Mutating a nanobody against a bacterial SnoaL-like protein

The target is a bacterial SnoaL-like domain-containing protein, possibly a single domain of it: MLDAEKRALIERYVRAYNDFNVDAMLATLAPDIRFENYAGEQLTVDSDGIDAFRRLAEQAAAHFRQREQRLLSVSIGPKAALTRVAYRGVLAGPSGDYRSGTVIELEGTTEFTFASGLIAKIVDCS

The starting binder is a nanobody, numbered sequentially along its chain rather than by an antibody scheme: QVQLQESGGGLVQAGGSLRLSCAASGRTFDINLVGWFRQAPGKEREFVAAILWNSGRTKYVDSVKGRFTISRDNSKNTVYLEMNSLKPEDTAVYYCGAVTIFGLGPSVKPVYNYWGQGTQVTVSS

Computed backbone of the complex, before any changes:
């Protein structure tokens, strides 16, 4: 894939995320998509395959009344891209110790791996 | 909302075994990770073991490897901690915690946002 094509896929995925459009998110992903989330060094979420990712994406969308990932930087390599992301979300309801309407803001990184013209792995770190 | 209830604690002699249960109820489809933590008097809560809800991948603190086993039964929405070869230093209140999805992308730290009330484990010498 060309660097411009990798960038375009990432931008489509992030735009779909921000639009709460799960189908459009999935359209950027390989059928065998791998997802991992790390809080520091601790793996906290993973999924394997497009069906598990869809379930994860639908659950995540339901937890927020507002959400946004803003790309702060994008660094494209031969097999992967590394992004810095500003995240903001507003909870749709209570979740554990968090109240409805709690604003969550943080910065982190996302690594995207590509295969067959699609995103094949997503690793979120914060 | 997710509710967590621990059970299975008690008094046991050194070298003995206990099996802790963490029963989850409510919106259990939101759970991604369940962890066991423990807190001895005068100490901070420390990580013991975790299991990823969907994949079943596990992680343990070094001091319990080979002695403790975390497992799950998704049909019962329950996570277990089998504790063997117990030592007096394992004496603590044991808590289960759960990580639920806040969103895809970078998430809030610490990510455990639901906790049980705890179950006492006492290992006598």
């Amino acid at each position: 894939m060309l660097d411009a094509e990798k960038r375009a896929l990432i931008e489509r995925y992030v735009r779909a995320y921000n639009d709460f459009n799960v189908d459009a998110m999935l359209a950027t992903l390989a059928p065998d998509i791998r997802f991992e989330n790390y809080a520091g060094e601790q793996l906290t979420v993973d999924s394997d395959g497009i069906d598990a990712f869809r379930r994860l994406a639908e659950q995540a969308a339901a937890h927020f009344r507002q959400r946004e990932q803003r790309l702060l930087s994008v660094s494209i390599g031969p097999k992967a891209a590394l992004t810095r992301v500003a995240y903001r979300g507003v909870l749709a309801g209570p979740s554990g110790d968090y109240r409805s309407g709690t604003v969550i803001e943080l910065e982190g990184t996302t690594e995207f791996t590509f295969a067959s013209g699609l995103i094949a792995k997503i690793v979120d770190c914060s | 909302q997710v509710q967590l209830q621990e059970s299975g604690g008690g008094l046991v002699q050194a070298g003995g075994s206990l099996r802790l249960s963490c029963a989850a109820s409510g919106r259990t489809f939101d759970i991604n990770l369940v962890g066991w933590f423990r807190q001895a008097p005068g100490k901070e809560r420390e990580f013991v073991a975790a299991i990823l809800w969907n994949s079943g991948r596990t992680k343990y603190v070094d001091s319990v490897k080979g002695r403790f086993t975390i497992s799950r039964d998704n049909s019962k929405n329950t996570v277990y901690l089998e504790m063997n070869s117990l030592k007096p230093e394992d004496t603590a209140v044991y808590y289960c915690g759960a990580v639920t999805i806040f969103g895809l992308g970078p998430s809030v730290k610490p990510v455990y946002n639901y906790w049980g009330q705890g179950t006492q484990v006492t290992v006598s010498s």

The binder's CDR3 meets a largely hydrophobic pocket formed by target helix residues such as Tyr17, Phe53 and Leu56 and strand residues such as Phe35, with the polar Gln69, Asp124 and Ser126 nearby. The end of CDR3 lies against the target loop around Ser95, while CDR1 and CDR2 rest on the target strand from Leu43 to Asp46. Nothing here has been assayed; all structures and effects on binding are predicted by a model. Each design mutates the best binder so far, called the parent.

1. Here asparagine 32 to aspartate and leucine 104 to isoleucine are examined together. Predicted binding is diminished. In the parent, binder Asn32 rests against target Val45, and binder Leu104 nestles among target Tyr17, Phe35, Phe53, Leu56 and Ala57. The mutant cannot be placed reliably, so its contacts are unknown. A charge beside valine or a side chain branching nearer the backbone could each be unfavorable.

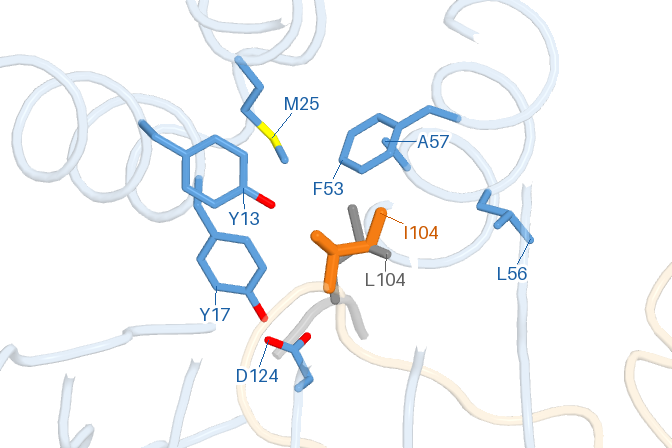
Leucine 104 to isoleucine near target Tyr17, Phe53 and Leu56, with the old side chain gray, the new one orange and target residues blue. Throughout, dashed lines are the polar contacts of just the one model drawn; the text counts only contacts that most of the models share.

2. If the binder takes on serine 55 to aspartate and tyrosine 114 to isoleucine, its engagement with the target is expected to be impaired. Binder Ser55 hydrogen-bonds to target Asp46, which an aspartate might repel. Binder Tyr114 lies on target Ser95 and Gly96 and bonds to the Gly96 backbone, something an isoleucine side chain cannot do. The modelled complex is uncertain, and either mutation could be responsible.

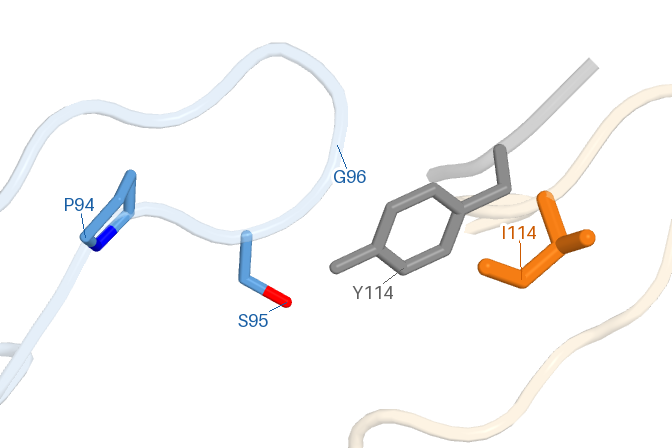
Tyrosine 114 to isoleucine beside target Pro94, Ser95 and Gly96.

3. Following aspartate 30 to threonine and serine 55 to tyrosine, the target is predicted to be bound far worse than by the parent. Binder Asp30 only grazes target Gln59 and His63, whereas Ser55 has its bond to target Asp46. No dependable arrangement emerges for the mutant. A bulky ring may not fit where serine does, but neither mutation is tested alone.

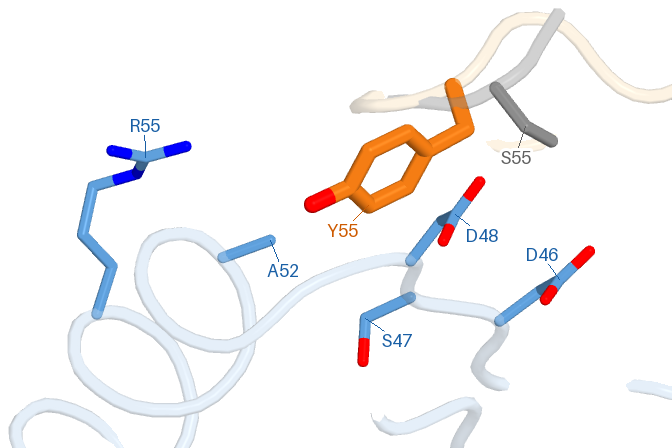
Serine 55 to tyrosine near target Asp46, Ser47 and Asp48.

4. With tyrosine 112 to leucine, the model suggests the binder may well bind the target less avidly. Binder Tyr112 hydrogen-bonds to target Gln42, and leucine has no polar side-chain group to offer. Losing that bond is a plausible cause, although the mutant's position is too uncertain to confirm it.

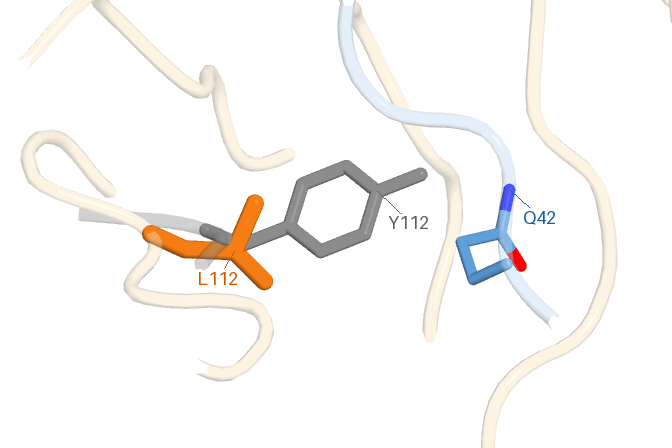
Tyrosine 112 to leucine beside target Gln42.

5. Consider asparagine 32 to lysine with leucine 104 to phenylalanine. Relative to the parent, predicted affinity is lowered. Lysine brings a charge to the binder position facing target Val45, and phenylalanine brings a larger, rigid ring to the pocket around target Phe35 and Leu56. Either might fit poorly, and the model settles on no clear binding mode.

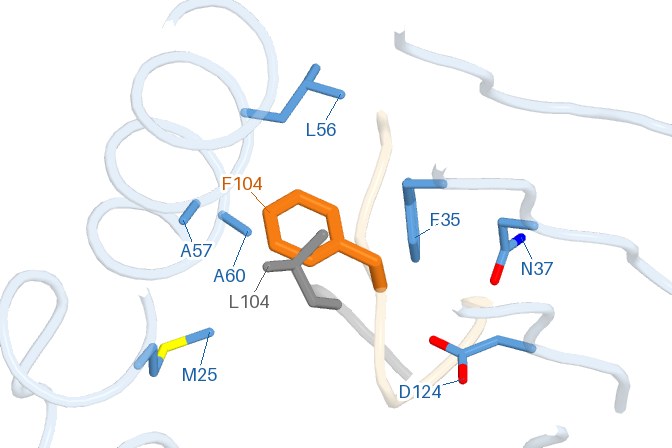
Leucine 104 to phenylalanine among target Phe35, Leu56 and Ala57.

6. Here's the takeaway for leucine 52 to arginine: predicted binding deteriorates. Binder Leu52 lies across target Leu43, Thr44 and Asp46. Arginine could in principle pair with Asp46, but no trustworthy complex is obtained. A long, charged side chain probably covers this strand less well than leucine.

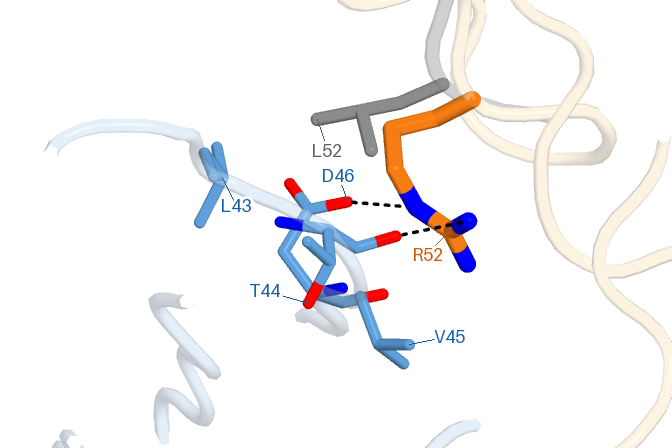
Leucine 52 to arginine over the target strand from Leu43 to Asp46.

7. Here leucine 52 to asparagine is examined. Computed binding is diminished. Asparagine is close to leucine in size but polar, and the binder's placement is again unresolved. Together with design 6, this suggests that the contact with target Leu43 and Thr44 depends on a nonpolar side chain.

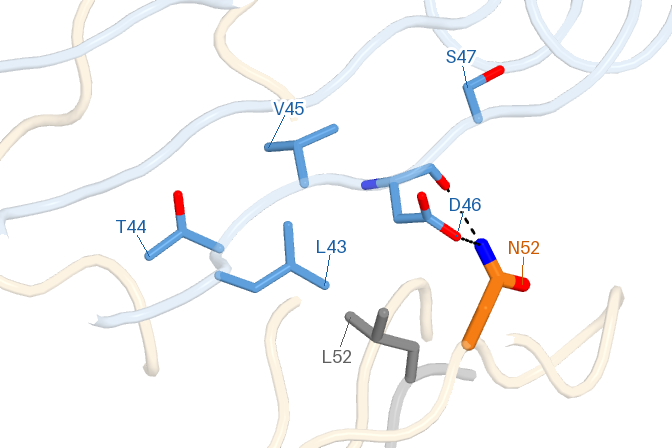
Leucine 52 to asparagine near target Leu43, Thr44 and Asp46.

8. If the binder takes on asparagine 32 to isoleucine, its predicted engagement with the target is about the same. Binder Ile32 touches target Val45 just as asparagine does. Elsewhere, gains such as binder Phe102 reaching target Phe35 come with the loss of the backbone bond from binder Leu104 to target Tyr17. Extra hydrophobicity here seems to buy little, and the starting binder remains the parent.

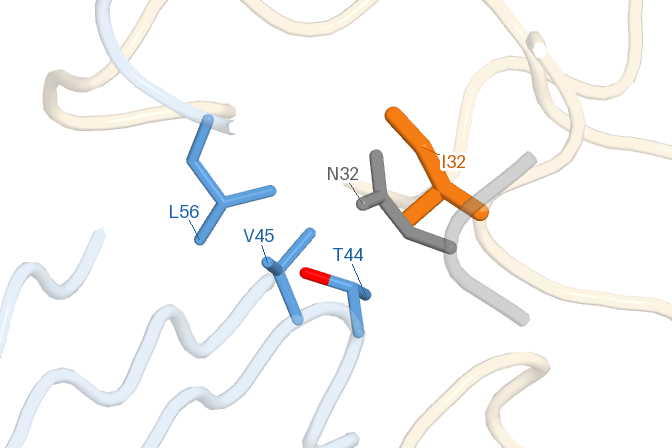
Isoleucine in place of asparagine 32, near target Thr44, Val45 and Leu56.

9. Following proline 106 to arginine, the target is predicted to be bound far better than by the parent. The proline simply rests on target Leu106 and Gly108. Arginine forms a salt bridge with target Asp124, lies against Tyr87, and hydrogen-bonds to Gln69, Thr110, Ser126 and the backbone of Thr109 and Cys125. Its long reach and many hydrogen-bond donors appear to satisfy a polar recess that proline leaves unused. That evidently outweighs losing the backbone bonds from binder Leu104 and Gly105 to target Tyr17 and Asp124, respectively. This design becomes the parent.

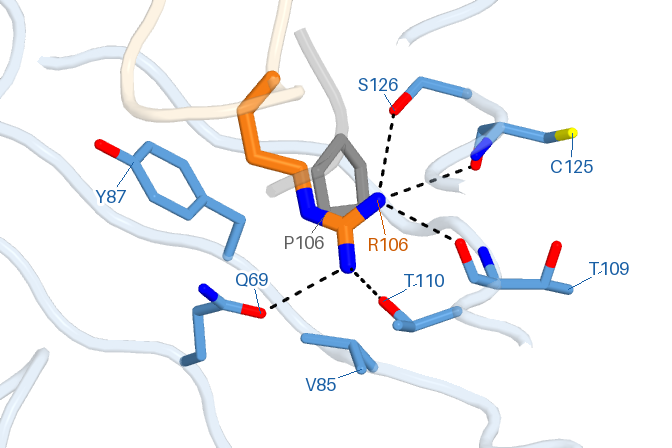
Proline 106 to arginine among target Gln69, Tyr87, Thr110 and Ser126.

10. With lysine 59 to tyrosine, the binder is expected to bind the target far less avidly. Neither side chain keeps a lasting contact with the target. Binder Gln1 loses a bond to the target Gly96 backbone and binder Val108 leaves target Ile104, but these distant changes do not readily explain so large a drop.

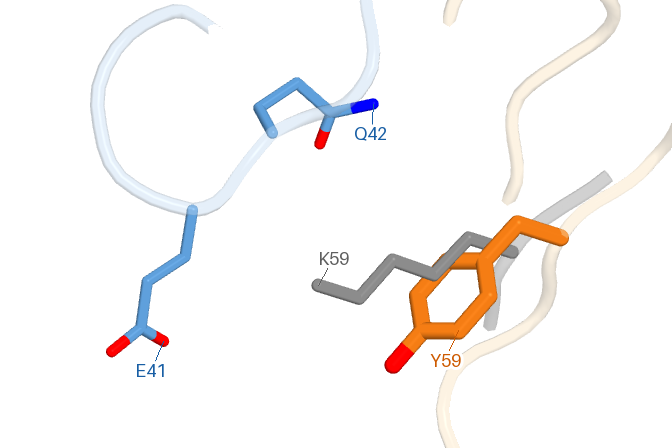
Lysine 59 to tyrosine near target Glu41 and Gln42.

11. Consider phenylalanine 102 to isoleucine. Relative to the parent, modelled affinity is neither appreciably raised nor lowered. In this parent, binder Phe102 only brushes target Ala60 and Phe64, while isoleucine settles against Phe64. An aromatic ring thus seems dispensable here, but with no clear gain, phenylalanine stays.

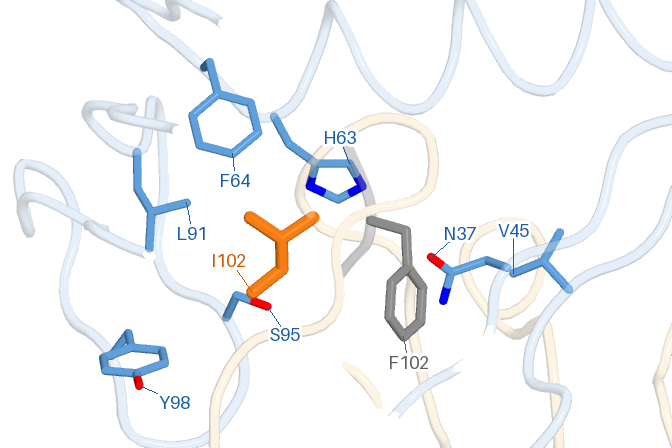
Phenylalanine 102 to isoleucine near target His63, Phe64 and Tyr98.

12. Here's the takeaway for leucine 104 to tryptophan: computed binding deteriorates. Binder Leu104 sits among target Phe35, Phe53, Leu56, Ala57 and Ala60, whereas tryptophan holds no consistent contact, and binder Val108 slips off target Tyr98 and Ile104. The pocket probably suits leucine's particular size and shape. Designs 1 and 5 agree, though each also carries a second mutation.

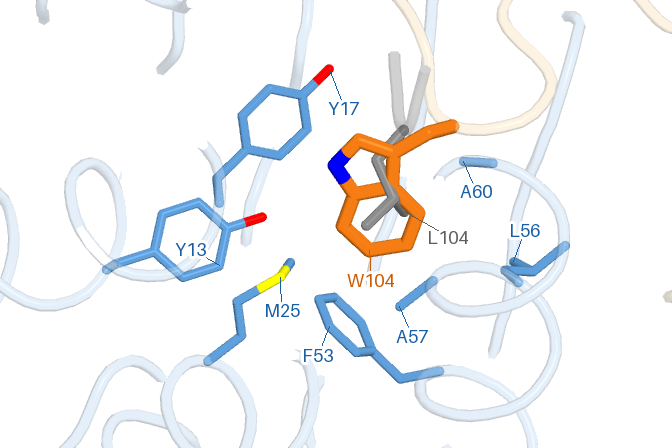
Leucine 104 to tryptophan near target Phe53, Leu56, Ala57 and Ala60.

13. Here asparagine 54 to phenylalanine is examined. Predicted binding is greatly diminished. Binder Asn54 hardly reaches target Leu56. Phenylalanine leans on target Arg55, and some packing appears elsewhere, but neighboring binder Ser55 loses its hydrogen bond to target Asp46. The ring may displace CDR2, so added contact need not mean a better fit.

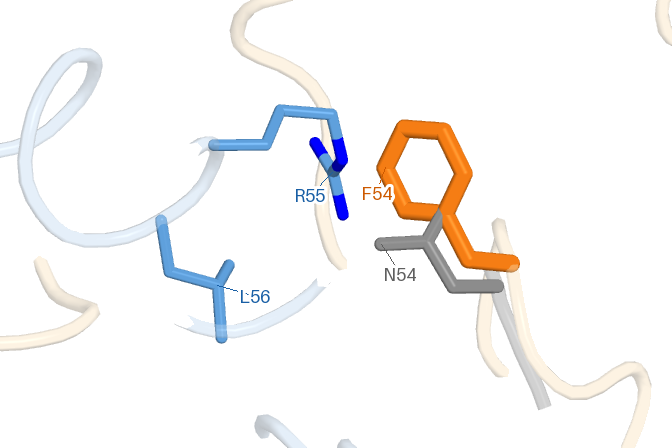
Asparagine 54 to phenylalanine beside target Arg55 and Leu56.

14. If the binder takes on leucine 52 to valine and arginine 57 to tyrosine, its modelled engagement with the target is severely impaired. The shorter Val52 keeps target Leu43 but loses Thr44. Binder Tyr57 also touches Leu43, but gives up arginine's salt bridges to target Glu36 and Asp46. Binder Val108 and Pro110 find new contacts, apparently without compensating. The lost charge pairing is a reasonable suspect, although the two mutations cannot be separated.

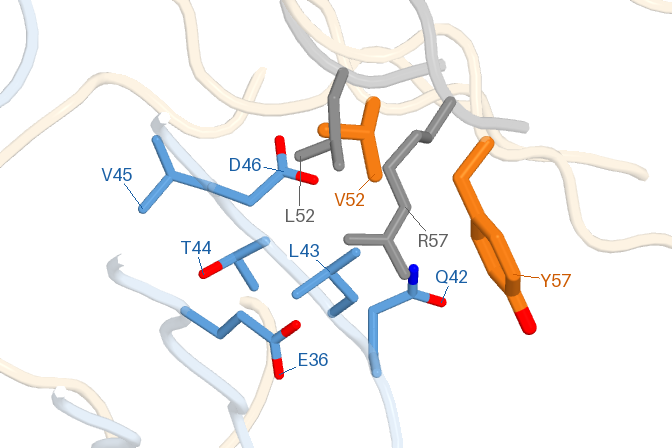
Leucine 52 to valine and arginine 57 to tyrosine near target Glu36, Leu43, Thr44 and Asp46.

15. Following asparagine 113 to leucine, the target is predicted to be bound better than by the parent. Binder Asn113 hydrogen-bonds to target Ser95; leucine instead lies against both Ser95 and Tyr98. Covering the aromatic ring may more than repay the lost bond. Leu113 joins Arg106 in the new parent.

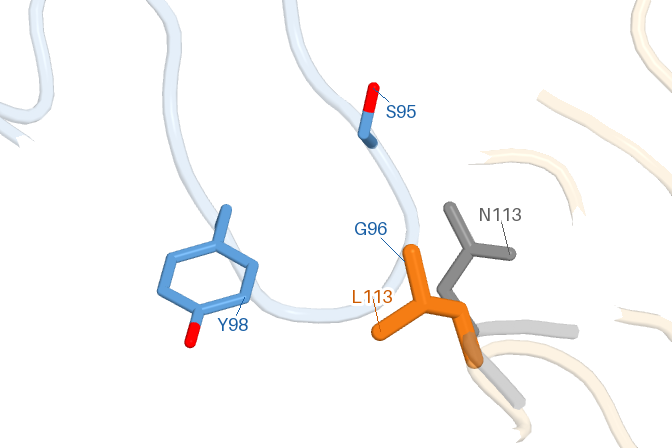
Asparagine 113 to leucine beside target Ser95, Gly96 and Tyr98.

16. With glycine 105 to aspartate and leucine 113 to aspartate, the binder is predicted to bind the target more avidly. Binder Gly105 only skims target Tyr17, Asn37 and Asp124. Asp105 hydrogen-bonds to target Tyr17, touches Phe64 and forms a salt bridge with Arg67, which probably offsets the cost of placing a charge in the pocket. Binder Asp113 trades leucine's packing for hydrogen bonds to target Ser95 and the Gly96 backbone. Neither mutation can be credited alone, and both are kept.

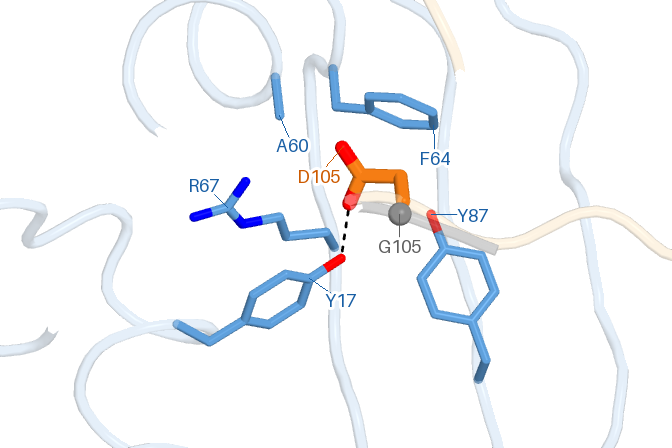
Glycine 105 to aspartate among target Tyr17, Phe64 and Arg67.

Design 16 is the best overall, with a confidently modelled interface and far better predicted binding than the start. It carries Asp105, Arg106 and Asp113: QVQLQESGGGLVQAGGSLRLSCAASGRTFDINLVGWFRQAPGKEREFVAAILWNSGRTKYVDSVKGRFTISRDNSKNTVYLEMNSLKPEDTAVYYCGAVTIFGLDRSVKPVYDYWGQGTQVTVSS

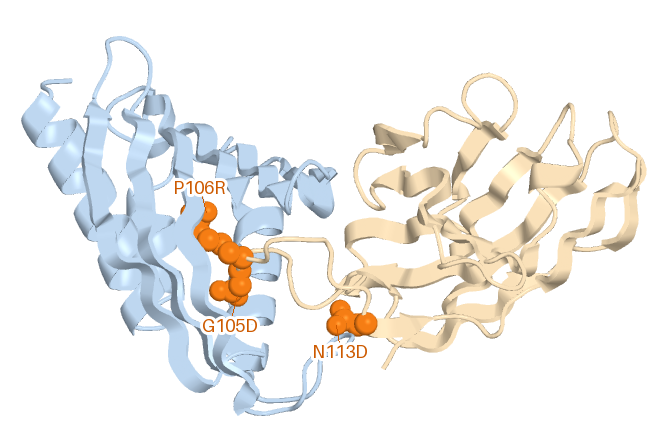
The final complex, with the target pale blue, the binder pale orange and the side chains that differ from the start as orange spheres.

The predictions favor a CDR3 that serves both the hydrophobic and the polar parts of this pocket. The clearest preference is for binder Arg106, facing target Asp124 and its hydrogen-bonding neighbors. Beside it, they favor leucine at 104 against target Phe35 and Phe53 and, less certainly, aspartate at 105 toward target Arg67. Binder position 102 accepts phenylalanine or isoleucine, and 113 can meet the Ser95 loop through packing or hydrogen bonds.

Along the target's Leu43 strand, the predictions favor keeping binder Leu52, the small hydrogen-bonding Ser55 and the positive Arg57, though the last two are changed only alongside other mutations. They disfavor polar residues at 52, tryptophan at 104, leucine in place of Tyr112, and the aromatic replacements tried at 54 and 59.